Mutations of a nanobody against an NTF2-family protein

The target was a nuclear transport factor 2 family protein from Micrococcales, and the binder was a nanobody.

Target sequence: MTDQREQQAIKAIRAANTAVNTAMVEARIDKLKQLLADDFVLAHITGYEQPKAEWLEEIRTGQMAYHDIRERSVDVQVDGSRALLVARNHVNATIWGSKALWPLRMTTTLAEIDGVWKPTHSRATTF

Starting nanobody sequence: QVQLVESGGGLVQAGGSLRLSCAASGFTFRILIVHWYRQAPGKEREWVAAIISIDDATHYADSVKGRFTISRDNAKNTVYLQMNSLKPEDTAVYYCNVIAYVRGARPYSYWGQGTQVTVSA

Folding the sequences together gives this model.
């Protein structure tokens, strides 16, 4: 029975991750603003920690163009109102003017904010 | 601004080796990622290899994996592409692409002029 609430959280967290990936590929900036926590930060494979507003602007202008994201695996751990999601993705993207196919491990923290699970931080590493 | 000078191209027999260099220069910049691309006549530019400066992680296109090695000098600003077991289909102009942080600016992409590699049968 406590497992049922955790399973509902896992389902919602997986859905949030999918919605973010879809919005990235479709360059839906207003959707990304809604889906991400206000203080969201993306840590790139370069180590640069990019604030939400800057990252979304670079998606809007095409400096961060996500052409395709294919999920290989997604693992979720929930601890109360916080969660950790680890996704292994193959990402075809043009990043700061260079197009490549990247095998990225995305390690995302989420928080439940007003009943909605929102990413607060994502870190990209290669695998 | 970042200036890139590629070198090391030339004519080589199939099975031979070449080492390409990409030397970056300029004021107040930090290299984040270096890519090698190549473009054969009449074809689209093709990605070949990458190295990430923070951890030296390397990635290769399937067509060159096991034959090509990307590396960089620890003094930093020079990246190499060692090309072994060369095949005629490796014939192309090879381009260095550098993603760098330049003082006060967001990361940006810089390209070299290219160096010709020709592999004879």
């Amino acid at each position: 029975m406590t497992d049922q609430r955790e399973q509902q959280a896992i389902k919602a967290i997986r859905a949030a991750n999918t919605a973010v990936n879809t919005a990235m590929v479709e360059a839906r900036i207003d959707k990304l603003k809604q889906l991400l926590a206000d203080d969201f930060v993306l840590a790139h494979i370069t180590g640069y920690e990019q604030p939400k507003a800057e990252w979304l602007e670079e998606i809007r202008t095409g400096q961060m163009a996500y052409h395709d994201i294919r999920e290989r695996s997604v693992d979720v751990q929930v601890d109360g109102s916080r969660a950790l999601l680890v996704a292994r993705n193959h990402v075809n993207a043009t990043i700061w003017g260079s197009k490549a196919l990247w095998p990225l491990r995305m390690t995302t923290t989420l928080a439940e904010i007003d009943g909605v699970w929102k990413p607060t931080h994502s870190r990209a590493t290669t695998f | 601004q970042v200036q890139l000078v590629e070198s090391g191209g030339g004519l080589v027999q199939a099975g031979g080796s070449l080492r390409l260099s990409c030397a970056a220069s300029g004021f107040t910049f930090r290299i984040l990622i270096v890519h090698w691309y190549r473009q054969a006549p009449g074809k689209e530019r093709e990605w070949v290899a990458a190295i990430i400066s923070i951890d030296d992680a390397t990635h290769y296109a399937d067509s060159v994996k096991g034959r090509f090695t990307i590396s960089r000098d620890n003094a930093k600003n020079t990246v190499y592409l060692q090309m072994n077991s060369l095949k005629p289909e490796d014939t192309a102009v090879y381009y260095c692409n550098v993603i760098a942080y330049v003082r006060g600016a967001r990361p940006y992409s810089y390209w070299g002029q290219g160096t010709q590699v020709t592999v004879s049968a």

Both the structures of the complexes and the binding effects reported here were computed from models; none of them was measured.

Trial 1 combined A50Q in CDR2 with P107L in CDR3 (residues are counted sequentially along each chain). The pair was predicted to weaken binding greatly, so the starting design was kept. In that design, the binder's small A50 sat against the target's W102, while P107 rested on W96, a loop residue of the target. The model did not settle on a reliable placement for the double mutant, so its new contacts cannot be described. Glutamine is larger and more polar than alanine, which may have suited the surface of W102 poorly, but the two mutations were not separated.

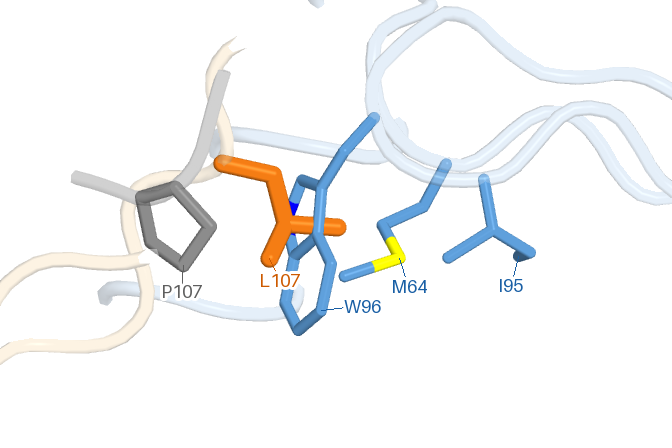
Close-up of P107L, with the variant laid onto the earlier design's pose: the old side chain is gray, the new one orange, and the target's M64, I95 and W96 are blue. These views use one predicted model apiece and draw its polar contacts as dashes; the text follows the consensus of the predictions, so the two can differ.

Trial 2 joined two CDR3 mutations, N97D and R106I, on the same starting design. The modelled interaction became much weaker, and the pair was dropped. Before the change, N97 formed a hydrogen bond with the target's S98, and R106 made a salt bridge with E58, a glutamate on a target helix. No dependable pose was found for the variant. Isoleucine carries no charge and so could not have replaced the salt bridge, which probably contributed to the loss, although the share due to N97D remained unknown.

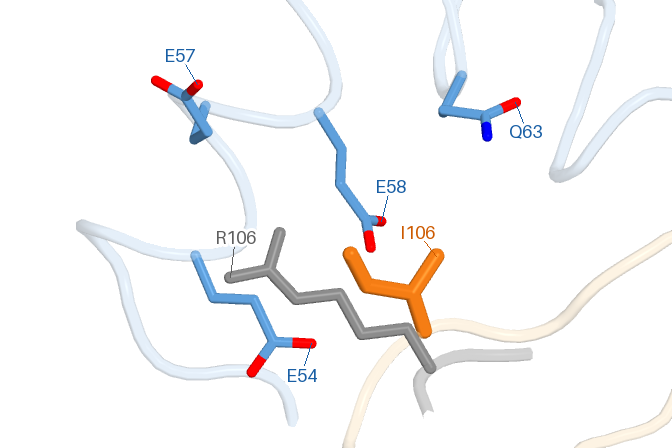
Close-up of R106I, with the variant laid onto the earlier design's pose, and the target's E54, E57, E58 and Q63.

Trial 3 paired N97S with S109Y, both in CDR3. Binding was predicted to be far weaker, and the starting design stayed in place. N97 had been hydrogen-bonded to the target's S98, whereas S109 had only slight contact with W96, G97 and S98. The position of the variant was again uncertain. Tyrosine is much bulkier than serine, so crowding near this target loop is one possible reason, but the shorter side chain at position 97 could equally have mattered.

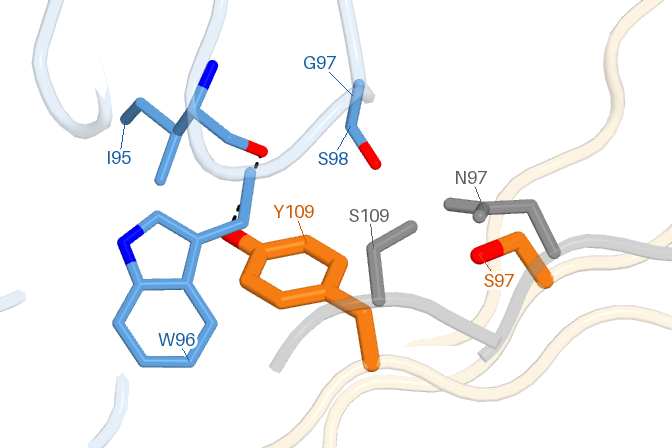
Close-up of S109Y and N97S, with the target's I95, W96, G97 and S98.

Trial 4 tested P107N alone. This mutation by itself was predicted to weaken binding greatly, and it was not carried forward. The proline had lain against the target's W96, a large aromatic residue. Asparagine is polar and offers less nonpolar surface for such a neighbour, which is a likely reason for the drop. The modelled pose was too uncertain to show what N107 did instead.

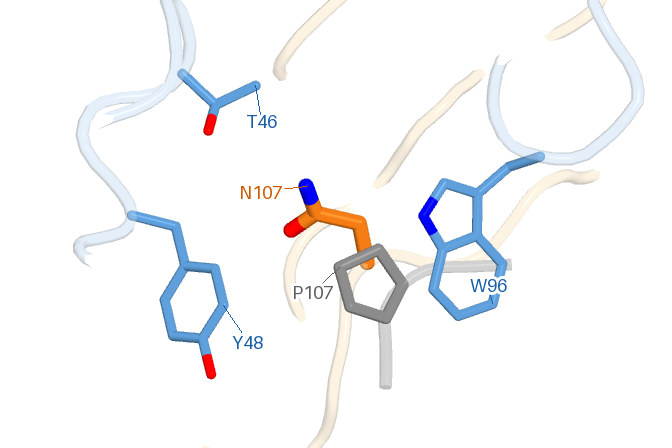
Close-up of P107N, with the target's T46, Y48 and W96.

Trial 5 changed two neighbouring CDR3 residues, R106K and P107D. The modelled interaction was again much weaker, and the starting design remained the best design so far. R106K kept the positive charge facing the target's E58, while P107D replaced the nonpolar residue beside W96 with a negatively charged one. The loss of nonpolar character at position 107 may have outweighed the retained charge at 106. With no trustworthy pose and both residues altered, this could not be confirmed.

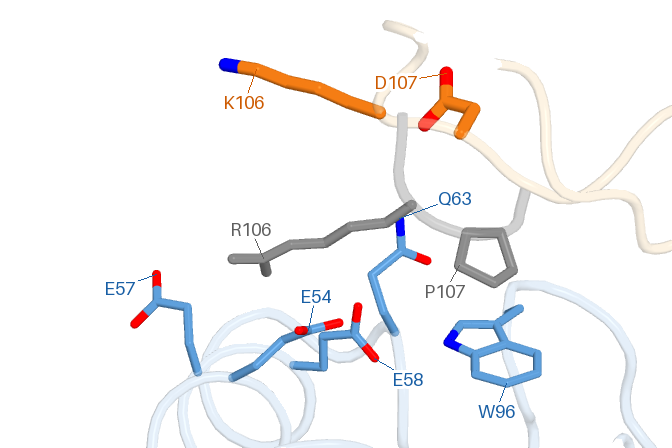
Close-up of R106K and P107D, with the variant laid onto the earlier design's pose, and the target's E54, E57, E58, Q63 and W96.

Trial 6 brought together I52R in CDR2 and N97L in CDR3. The pair was predicted to weaken binding, a clear loss though a smaller one than those before it, and it was discarded. I52 had nestled against the target's I45 and W102, and N97 had held its hydrogen bond to S98. Arginine would have put a charge among nonpolar neighbours, and leucine cannot form a side-chain hydrogen bond; either could have contributed. The variant's own contacts could not be read with confidence.

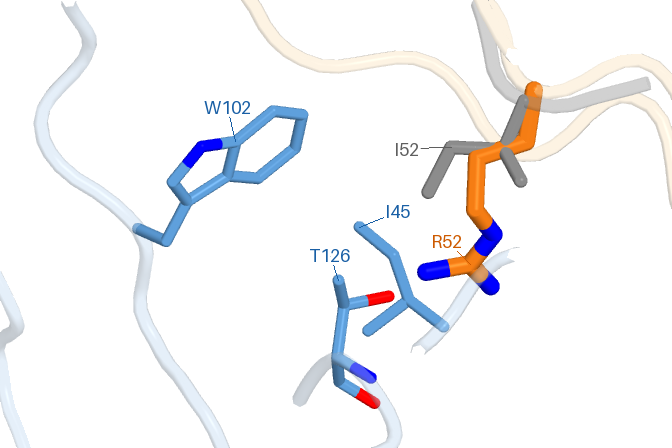
Close-up of I52R, with the variant laid onto the earlier design's pose, and the target's I45, W102 and T126.

Trial 7 introduced two tyrosines into CDR1, L32Y and H35Y. Binding was predicted to become much weaker, and the starting design was retained. L32 had touched the target's T46, a loop residue, and H35 had sat against S98 and W102 on neighbouring strands. Tyrosine is larger than either original residue, so a lack of room is a plausible explanation. The model gave no firm placement, and nothing distinguished the effect of one tyrosine from that of the other.

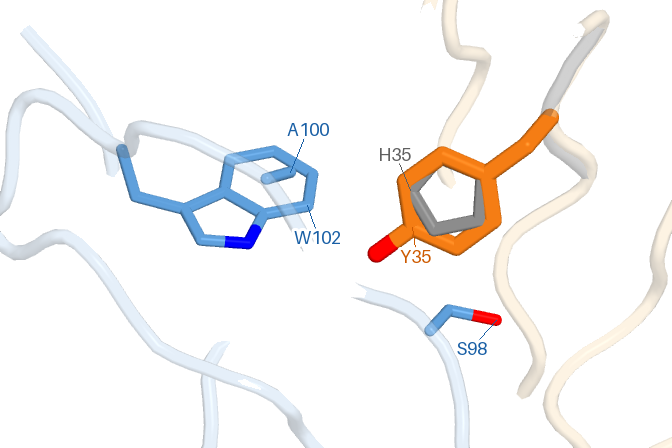
Close-up of H35Y, with the variant laid onto the earlier design's pose, and the target's S98, A100 and W102.

Trial 8 combined I33L in CDR1 with Y101R in CDR3. The modelled interaction became much stronger, and this double mutant became the best design so far. I33 had contacted the target's I45, T46 and W102; L33 kept the last two and gave up I45. Y101 had made no lasting contact with the target, whereas R101 lay against Y48. Arginine's long side chain can stack on an aromatic ring, which may have helped. Elsewhere, S109 gained contact with W96 and I52 lost its contact with W102. The two mutations were not tested apart, so the gain belongs to the pair.

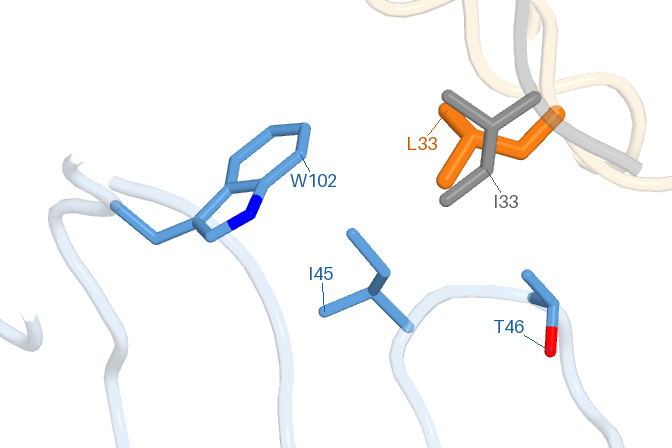
Close-up of I33L, with the target's I45, T46 and W102.

Trial 9 added D55N in CDR2 and A105Q in CDR3 to that design. The pair was predicted to strengthen binding, and both mutations were carried forward. Neither D55 nor A105 had held a steady contact with the target, and neither N55 nor Q105 gained one. The contacts therefore do not explain the improvement. D55N removed a negative charge, but whether that mattered could not be told from this trial.

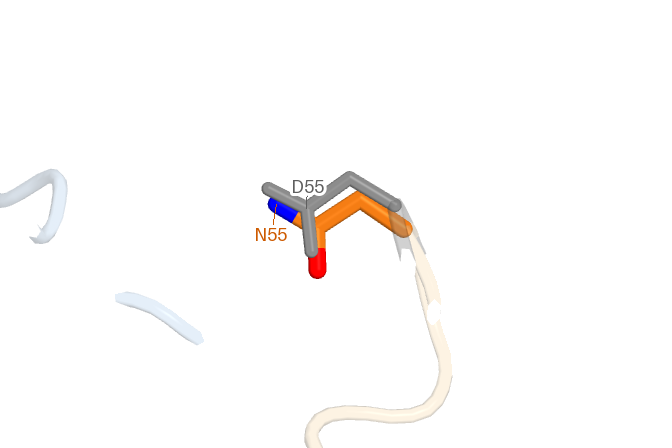
Close-up of D55N, where no target residue is close enough to be drawn.

Trial 10 placed I54S in CDR2 and R106Q in CDR3 on the new best design. The modelled interaction became far weaker, and neither mutation was kept. I54 had rested on the target's T46, a contact that S54 reduced to a trace. R106 had lain along the helix residues E54 and E58 and formed a salt bridge with E58; Q106 kept only faint contacts there and near Q63. Glutamine is uncharged, so loss of the salt bridge is a reasonable part of the explanation. The binder's W47 also lost its contact with A100, and H59 its hydrogen bond to T126.

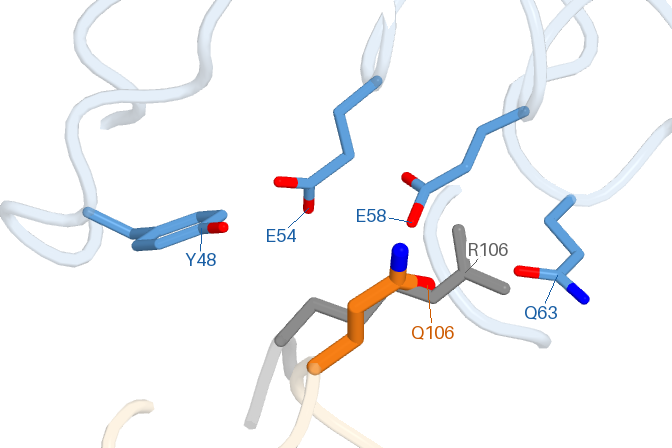
Close-up of R106Q, with the target's Y48, E54, E58 and Q63.

Trial 11 tested P107D by itself on the best design so far. The mutation was predicted to weaken binding greatly and was rejected. In this design, P107 touched two aromatic residues of the target, Y48 and W96. Aspartate is charged and would be expected to make a poor substitute for proline against those rings. No reliable pose emerged, so the actual surroundings of D107 remained unknown.

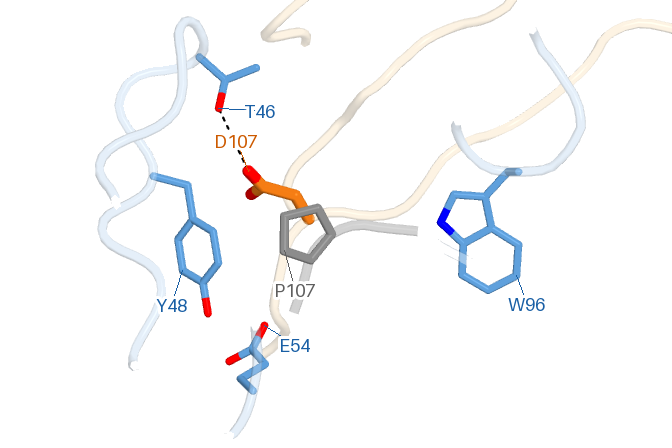
Close-up of P107D, with the target's T46, Y48, E54 and W96.

Trial 12 examined L32R in CDR1, again as a single mutation. Binding was predicted to be much weaker, and L32 was restored. The leucine had been in contact with the target's T46. Arginine is longer and charged, and probably fitted less well where a compact nonpolar side chain had been. The variant's placement was too uncertain to test this idea.

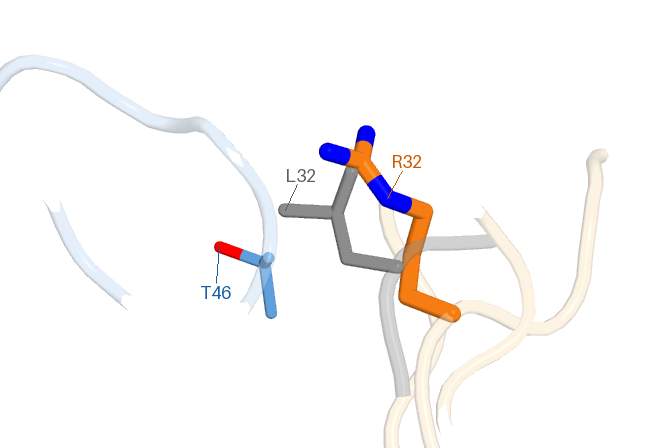
Close-up of L32R, with the target's T46.

Trial 13 replaced the CDR3 arginine with an aromatic residue, R106Y. The modelled interaction weakened greatly, and the best design so far was unchanged. R106 had contacted both E54 and E58 and formed a salt bridge with E58. Y106 still lay against E54, but its contact with E58 was gone. Tyrosine lacks arginine's positive charge, which probably accounts for at least part of the loss. In CDR1, L33 also lost its contact with the target's T46.

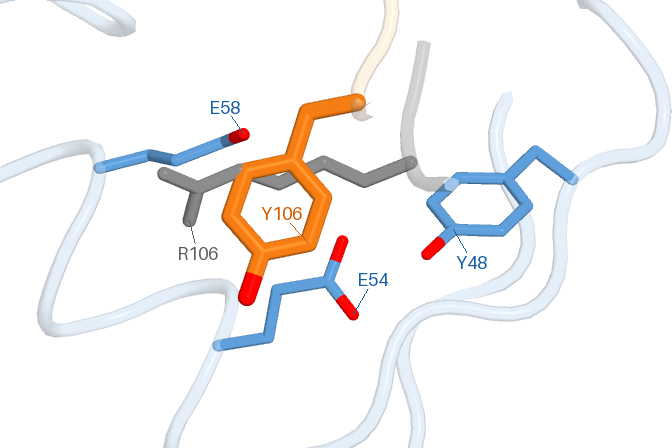
Close-up of R106Y, with the target's Y48, E54 and E58.

Trial 14 tested S109G in CDR3. This single mutation was predicted to strengthen binding, and the design carrying it became the best so far. S109 had rested on the target's W96 and formed a hydrogen bond to that residue's backbone. G109, with no side chain beyond hydrogen, kept only a slight contact. The binder's Y37 and W47 also lost their contacts with S98 and A100, respectively. Because the listed changes were all losses, the contacts do not account for the predicted gain.

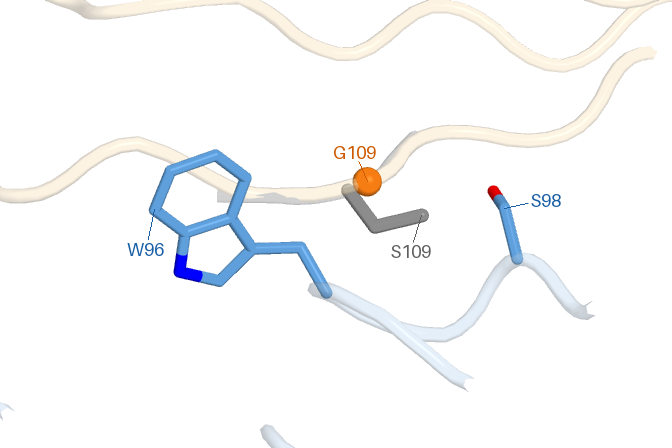
Close-up of S109G, with the target's W96 and S98.

Trial 15 combined I52L in CDR2 with N97I in CDR3. The pair was predicted to weaken binding greatly and was not kept. L52 still touched the target's I45, as I52 had done. N97 had formed a hydrogen bond with S98, while I97 had only marginal contact with it. Isoleucine's side chain cannot form hydrogen bonds, which may explain some of the loss, though I52L was not tested alone. R106 gained a packing contact with E58, but this did not offset the predicted decline.

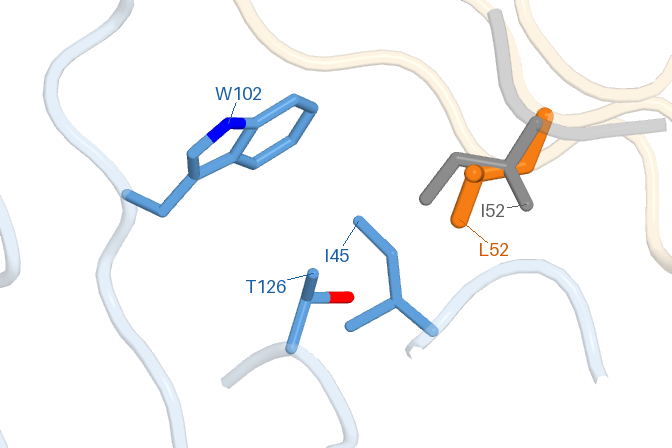
Close-up of I52L, with the target's I45, W102 and T126.

The best design overall was the one from trial 14, which carried I33L, D55N, Y101R, A105Q and S109G. Its binding was predicted to be much stronger than that of the starting nanobody.

Final nanobody sequence: QVQLVESGGGLVQAGGSLRLSCAASGFTFRILLVHWYRQAPGKEREWVAAIISINDATHYADSVKGRFTISRDNAKNTVYLQMNSLKPEDTAVYYCNVIARVRGQRPYGYWGQGTQVTVSA

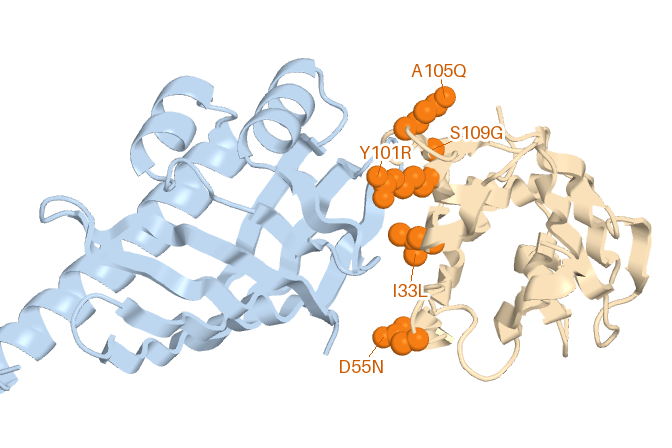
The whole final complex, with the target in pale blue, the binder in pale orange, and the side chains that differ from the start shown as orange spheres.

For this target, the predictions most clearly favoured keeping P107 and R106. P107 faced the target's Y48 and W96, and asparagine or aspartate alone in its place was predicted to be strongly harmful; leucine also appeared in a failed pair, but was never tested by itself. At position 106, a positively charged side chain suited the target's E54 and E58. Tyrosine alone was predicted to be much worse there, and isoleucine and glutamine appeared only in failing pairs. Lysine did too, but alongside P107D, so it remains unresolved.

In CDR1, the predictions favoured a nonpolar leucine at position 32, near T46, and argued against arginine. Leucine at 33, near T46 and W102, belonged to a successful pair, as did R101 beside Y48, so their separate merits are unknown. In CDR2, nonpolar residues at 52 and 54 met I45 and T46, but their replacements were tested only in combinations. N97 kept its hydrogen bond to S98, and every pair that replaced it was predicted to be worse, which makes asparagine the cautious choice without proving that it is essential. At position 109, glycine was predicted to be better than serine, while tyrosine was seen only in a failing pair. The benefit of N55 and Q105 remains unexplained by contacts. Overall, the predictions favoured nonpolar contacts around I45, T46, Y48 and W96, a positive charge facing E54 and E58, and avoidance of polar or charged replacements at positions 32 and 107.